Side-chain substitutions in a minibinder for RnpM

The target is the RNase P modulator RnpM from Ezakiella, or possibly one domain of it.

Target sequence: MTKTKKEVLRTCIVCRKQFLKEDLIRVVRTADSLVVVDNTGKINGRGAYISKNEDVINDKNLRFRIQNALKVKFSDEEFEKLLSDIKEGAMLE

Starting minibinder sequence: MIKKYKLRVKYREKGLIKEKKAILLVDVDKKIAIMIDEKGNVKPEKIDGDATNQTNIGNALMMLLSDIDVASIVLVDEDGKEEVLMN

Co-folded model of the target and the binder:
Amino acid sequence: MTKTKKEVLRTCIVCRKQFLKEDLIRVVRTADSLVVVDNTGKINGRGAYISKNEDVINDKNLRFRIQNALKVKFSDEEFEKLLSDIKEGAMLE
Amino acid sequence: MIKKYKLRVKYREKGLIKEKKAILLVDVDKKIAIMIDEKGNVKPEKIDGDATNQTNIGNALMMLLSDIDVASIVLVDEDGKEEVLMN
Repeated sequence: MTKTKKEVLRTCIVCRKQFLKEDLIRVVRTADSLVVVDNTGKINGRGAYISKNEDVINDKNLRFRIQNALKVKFSDEEFEKLLSDIKEGAMLE
Repeated sequence: MIKKYKLRVKYREKGLIKEKKAILLVDVDKKIAIMIDEKGNVKPEKIDGDATNQTNIGNALMMLLSDIDVASIVLVDEDGKEEVLMN
């Protein structure tokens, strides 16, 4: 008896193209309003997906796109930490 | 000091690009952004940091526009000078 894994697609908030969920970086706003990179896919909360493409990650509007999607504001420090985590997640390959 | 801008916003809704216009008032000293839509609804939002910095104004705008999926924002000052804040 063989089970087939269902493909799960999500839209990148920057480039608006669809990718397999596993090929995207998930950024999640948790119930206590922290914004973190979710490497597990299991953190509860509003999520936004970002492709691992360098042009996407370096998009000058990335901060605004995340803030609009998650309905949150960042301090400069909060965003710089988040961006570092996003870049780290994108370099896994 | 209060700065006045016309906002031109494009947003995504049900696969379409739609447009909305608003007035943005920025009180530089009090660090408050006030958005007034075409129906006259008034929304205030705190500006965190220097209120002359466009990133700080943009952060407040993302909250003021959090009910729509923003595609682009153009600010037009009183002299008619356009600044693309987000595209």

All structures and outcomes described here are likely but unverified predictions, computed with a structural model rather than measured.

The first mutant carries G58L in the binder's first helix. Computed binding goes down sharply relative to the starting design, which remains the template, the best design so far and the one on which the next mutant is built. G58 only grazes target F64, and with leucine in its place the model cannot position the binder with confidence. A leucine might be expected to pack well against a phenyl ring, but glycine has no side chain, and the likely explanation is that the site has no room for one this large.

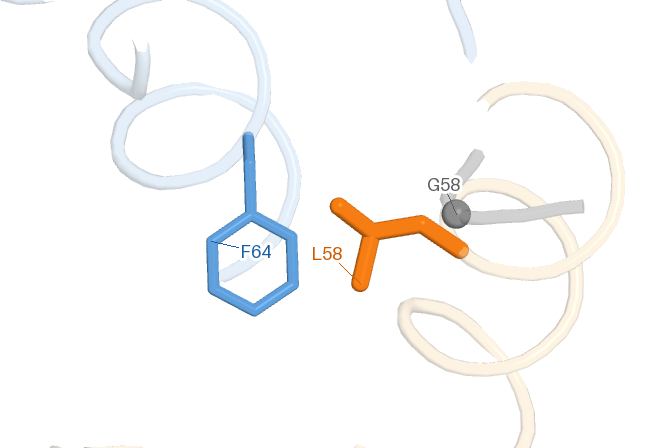
Binder substitution G58L beside target F64, with the old residue in gray, the new side chain in orange and the target in blue. Only one of the repeated predictions is pictured each time, with dashes for its possible hydrogen bonds; the text counts only contacts that most of the models share.

K46R, in the binder's fourth strand, is favored by the calculation, and this mutant becomes the template. Lysine and arginine both make a backbone hydrogen bond to target K73. The positive charge is kept, now spread over a flat guanidinium group, but no new contact appears to account for the gain.

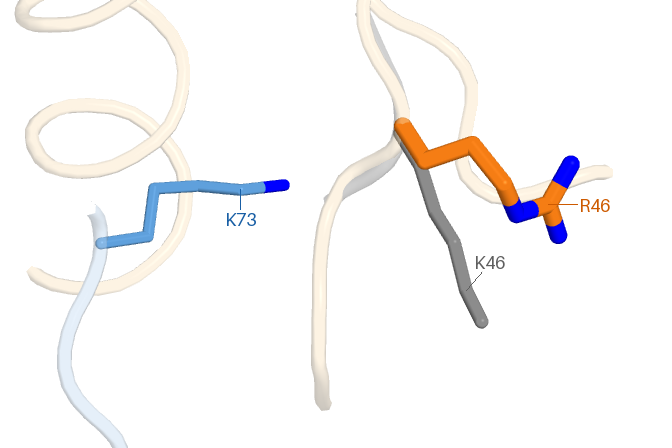
Binder substitution K46R with target K73.

The next mutant combines R46N with L85Y and is far inferior by the score. In the template, R46 makes the backbone bond to target K73, while L85, in the sixth strand, rests against target F64. The mutant has no dependable binding geometry. Asparagine shortens and neutralizes one side chain, and tyrosine puts a larger, rigid ring with a hydroxyl into a nonpolar contact. Either could be responsible, and neither is kept.

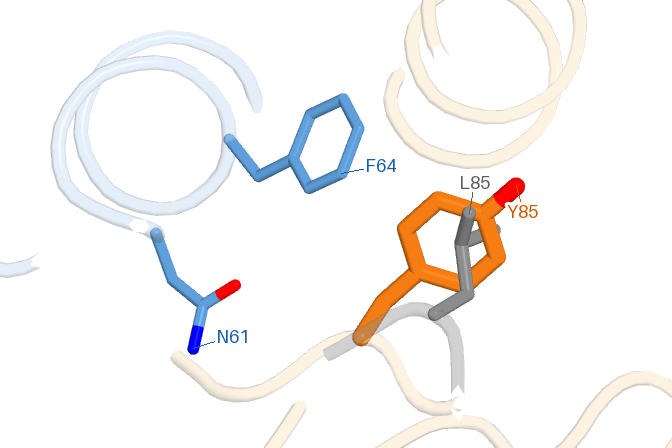
Binder substitution L85Y near target N61 and F64, with the mutant overlaid on the template's pose.

With E45D, computed binding falls steeply. E45, in the fourth strand, forms a salt bridge with target K73, whereas the aspartate mutant cannot be placed reliably on the target. Aspartate has the same charge but is shorter by one methylene, which suggests that the carboxylate needs the full reach of glutamate to meet the lysine.

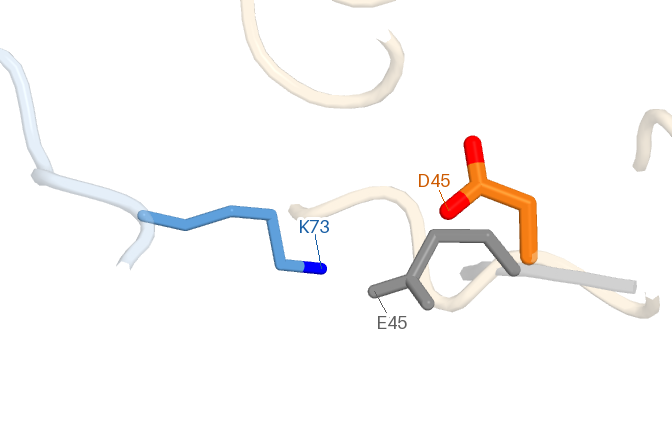
Binder substitution E45D near target K73, with the mutant overlaid on the template's pose.

The pair M63I and A71G is computed to be strongly unfavorable. Binder M63, in the first helix, lies against the target loop formed by K71, V72 and K73, and binder A71, in the fifth strand, just brushes target R65. After the substitutions, the arrangement of the complex is uncertain. Isoleucine is hydrophobic like methionine, but it branches close to the backbone and may fit the loop less readily. Glycine, for its part, tends to destabilize a strand. This mutant does not separate the two effects.

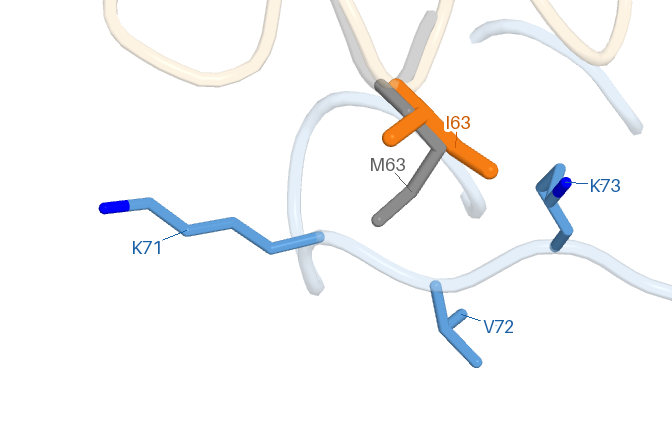
Binder substitution M63I near target K71, V72 and K73, with the mutant overlaid on the template's pose.

N59E, also in the first helix, is disfavored by the calculation. N59 forms a hydrogen bond with target Q67. Glutamate keeps a bond to Q67 and adds a salt bridge to target R63, packing against K73 and a hydrogen bond to the backbone of F74. These contacts do not explain the loss. One possibility is that shedding the water around a carboxylate costs more than the new interactions repay. A richer set of contacts need not mean stronger predicted binding, and the template keeps its asparagine.

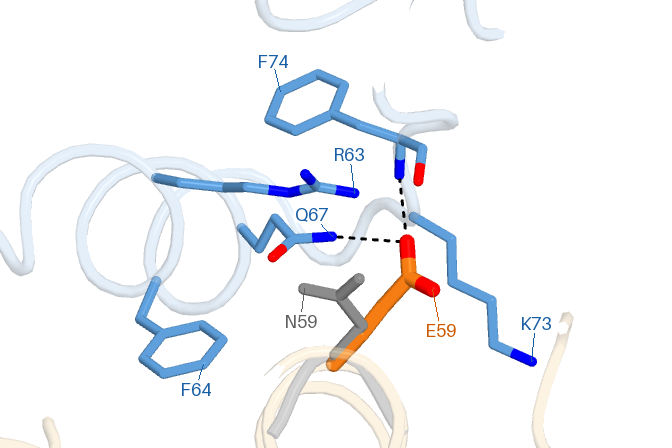
Binder substitution N59E among target R63, F64, Q67, K73 and F74.

M63E makes a mutant that is markedly inferior by the score. The methionine's packing against target K71, V72 and K73 gives way to a complex the model cannot resolve. The neighboring lysines might seem to invite an acid, but a lysine is hydrocarbon for most of its length, and here the lysines flank a valine. The loop probably presents a nonpolar surface to this position, which suits methionine better than a charged group.

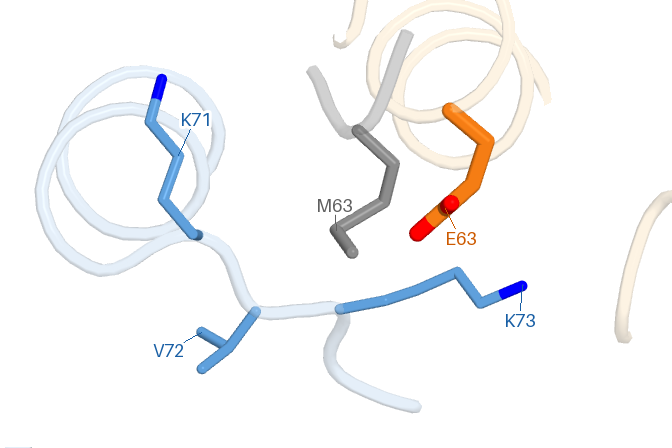
Binder substitution M63E near target K71, V72 and K73.

Computed binding drops heavily with G58I. The glycine's light touch on target F64 is again replaced by an uncertain placement of the whole binder. Leucine and isoleucine branch at different points yet fare alike, so the problem is more plausibly their bulk than their particular shape.

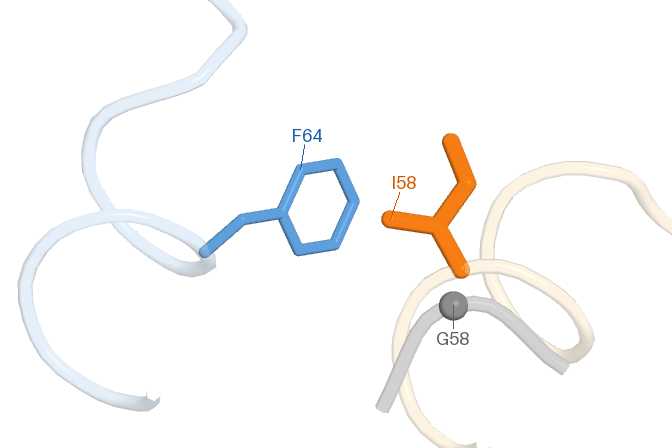
Binder substitution G58I beside target F64.

Together, N59M and M86F are strongly disfavored by the calculation. In the template, N59 bonds to target Q67, and M86, in the sixth strand, nestles against target N61, F64 and R65. No trustworthy complex emerges for the mutant. Methionine at 59 lacks the amide that pairs with a glutamine, and phenylalanine at 86 exchanges a pliable chain for a stiff ring. The loss could come from either substitution or from both.

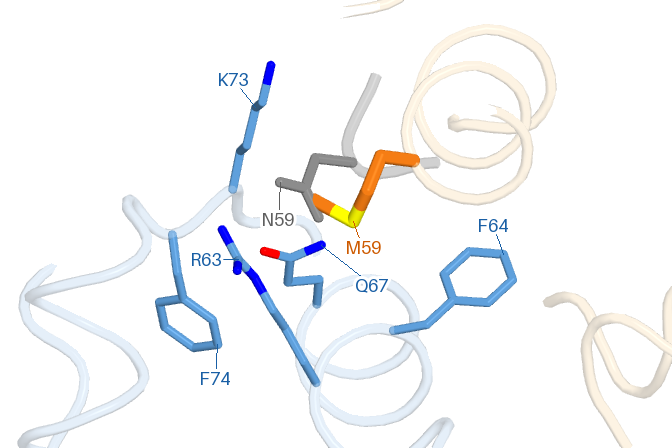
Binder substitution N59M among target R63, F64, Q67, K73 and F74.

S66Y leaves computed binding essentially unchanged. S66 sits in the loop after the binder's first helix and lies against target K71. Tyrosine preserves that packing and adds a backbone hydrogen bond to the same residue. The site evidently has space for a ring, but the extra bond brings no clear advantage, and serine stays in the template.

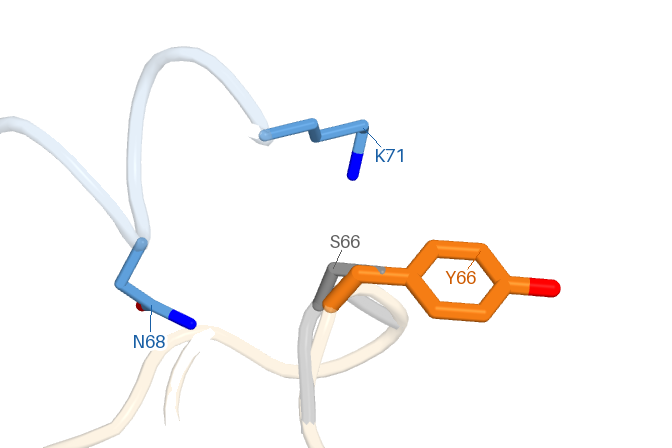
Binder substitution S66Y near target N68 and K71.

On its own, M86Y is computed to be highly unfavorable. Methionine fits against target N61, F64 and R65, while the tyrosine mutant finds no well-defined position on the target. A slender, flexible side chain can probably follow this uneven surface in a way that a flat ring cannot. The result makes M86F a plausible contributor to the earlier loss with N59M, although it does not clear N59M.

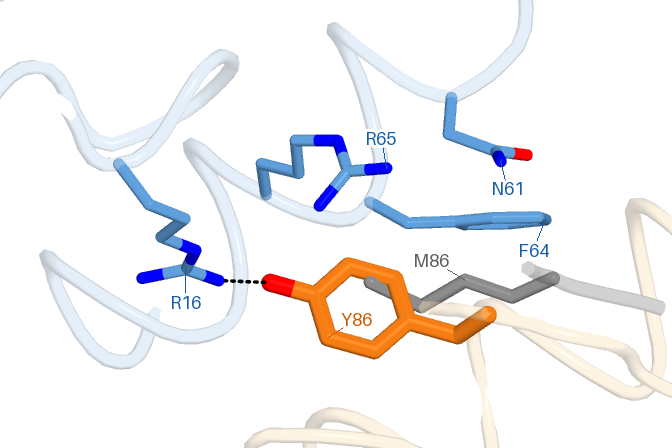
Binder substitution M86Y near target R16, N61, F64 and R65.

A mutant bearing G58V and I68H is much inferior by the score. Binder G58 skims target F64, and binder I68, in the loop after the helix, makes a backbone hydrogen bond to target N68. The model gives no reliable geometry once both are replaced. Crowding by valine would agree with the leucine and isoleucine results at 58. Histidine could in principle keep a backbone bond, but it may disturb the loop that positions it, so valine cannot be assigned the whole effect.

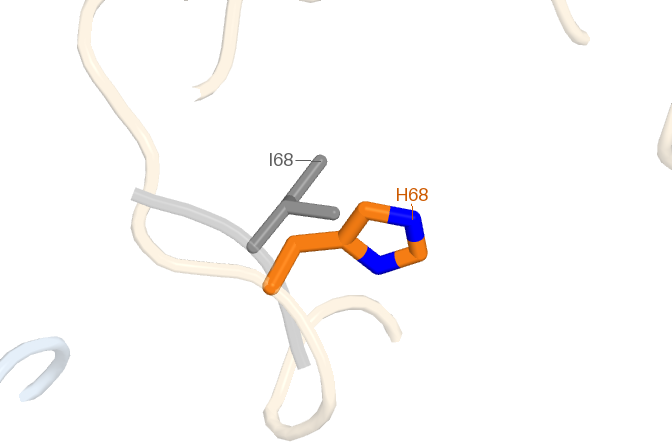
Binder substitution I68H, with no target residue close enough to be drawn.

The calculation weighs heavily against E45A. Alanine removes the carboxylate that pairs with target K73, and the mutant's placement becomes uncertain. Since both shortening the acid and deleting it cause large predicted losses, this position appears to need length and negative charge together. Binder D48 also forms a salt bridge with K73 in the template, but it does not seem able to compensate.

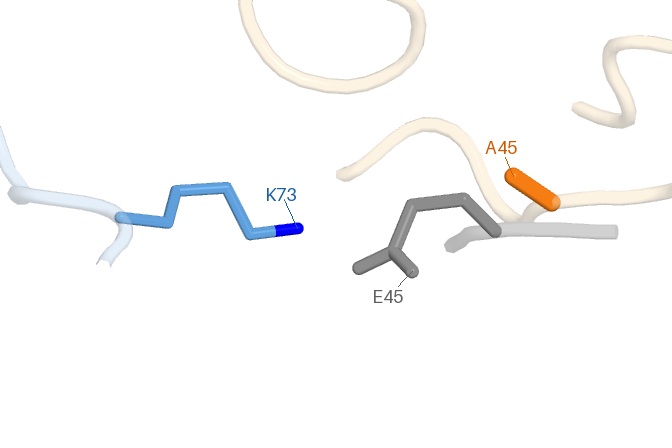
Binder substitution E45A near target K73.

R12G, in the binder's first strand, is computed to be about neutral and is not carried forward. R12 leans on target R16, but it also brings a positive charge close to both R16 and R65 of the target. Glycine makes no persistent contact at all. A reasonable reading is that relief from repulsion and loss of packing roughly cancel.

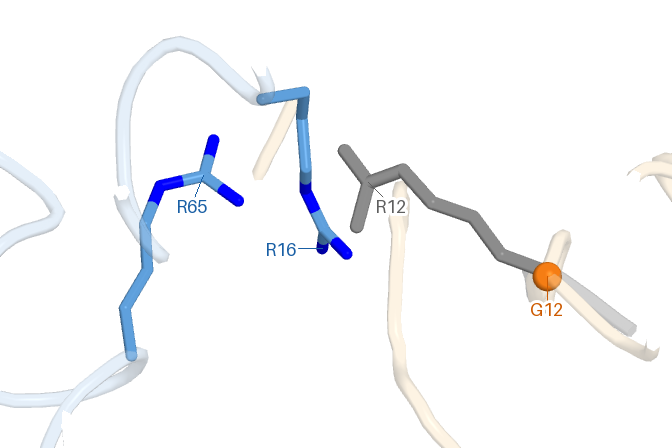
Binder substitution R12G near target R16 and R65.

With I23T and Q54N together, computed binding goes up substantially, and both substitutions enter the template. Position 23, in the second strand, has no lasting contact with the target as either isoleucine or threonine. Position 54, in the first helix, only brushes target F64 as either glutamine or asparagine. The contacts therefore leave the gain unexplained. The smaller side chains may alter the binder's own packing or the set of its helix, but neither substitution is tested alone.

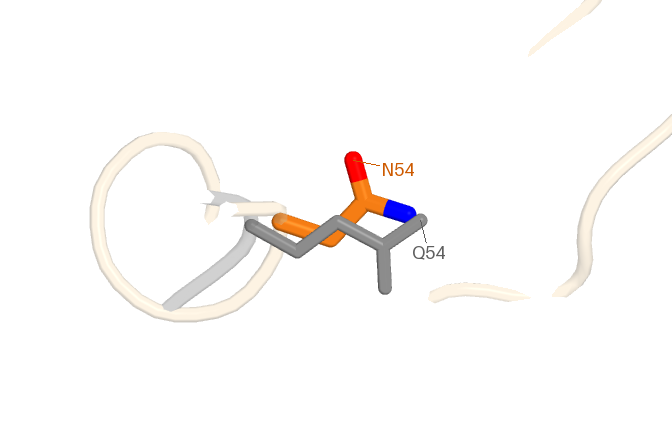
Binder substitution Q54N, with no target residue close enough to be drawn.

R12Y is superior by the score and gives a new template. Like arginine, tyrosine packs against target R16, but it brings no like charge near R16 and R65. An aromatic face is a good partner for an arginine side chain. Considered alongside R12G, which was made on an earlier template, the result suggests that the benefit comes from removing the charge while keeping the packing.

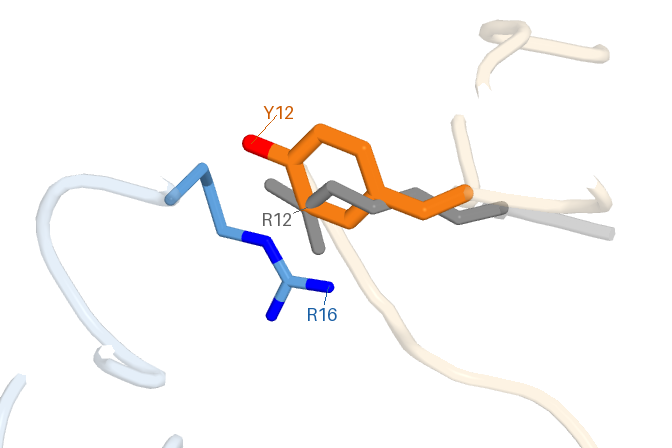
Binder substitution R12Y beside target R16.

The combination of N59R and N87Q sends computed binding far down. N59 hydrogen-bonds to target Q67, and the terminal N87, which made backbone bonds to target N61 and R65 in the starting design, now only grazes those residues and K60. The mutant cannot be positioned with any assurance. Arginine at 59 would put a long, positive side chain near target R63 and K73, making repulsion or crowding plausible, though a contribution from Q87 cannot be excluded.

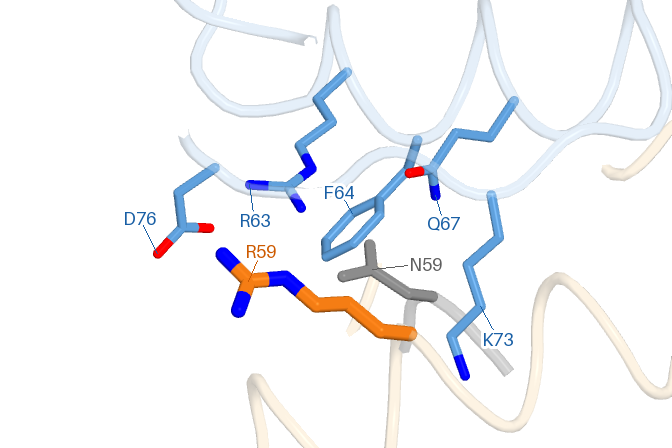
Binder substitution N59R among target R63, F64, Q67, K73 and D76.

The best design overall carries R12Y, I23T, K46R and Q54N. It is far superior to the starting design by the score, and its interface is predicted with confidence.

Final minibinder sequence: MIKKYKLRVKYYEKGLIKEKKATLLVDVDKKIAIMIDEKGNVKPERIDGDATNNTNIGNALMMLLSDIDVASIVLVDEDGKEEVLMN

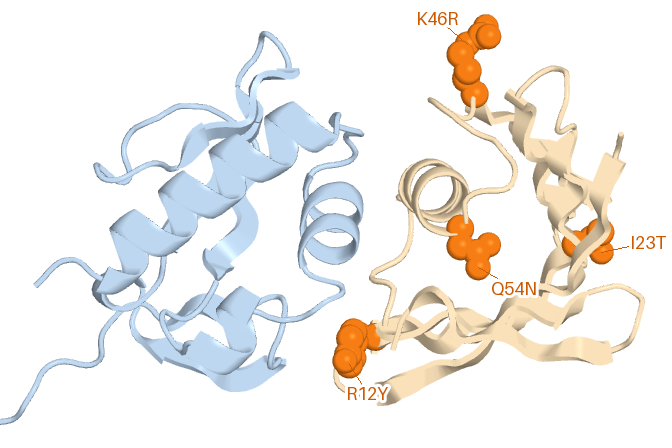
The final complex, with the target in pale blue, the binder in pale orange and the side chains that differ from the start as orange spheres.

The predictions favor a binder that covers the target's helix around F64 and the following loop with flexible, nonpolar side chains. Binder M62 lies on target F64, Q67 and N68, M63 on K71, V72 and K73, L85 on F64, and M86 on N61, F64 and R65. Position 58, close to F64, is best left as glycine. Backbone hydrogen bonds from binder L65, I68 and V70 hold target N68, while nearby position 66 accepts either serine or tyrosine.

For the polar contacts, the calculation prefers a full-length glutamate at binder position 45 to reach target K73, accompanied by D48 and by arginine rather than lysine at 46. It prefers asparagine at 59, facing target Q67. Target R16 is best met by the acid D69 and an uncharged ring at 12. T23 and N54 are favored as a pair, despite having little or no contact with the target. The features to avoid, according to the predictions, are bulk at 58, a shortened or missing acid at 45, glutamate at 59 or 63, and tyrosine at 86.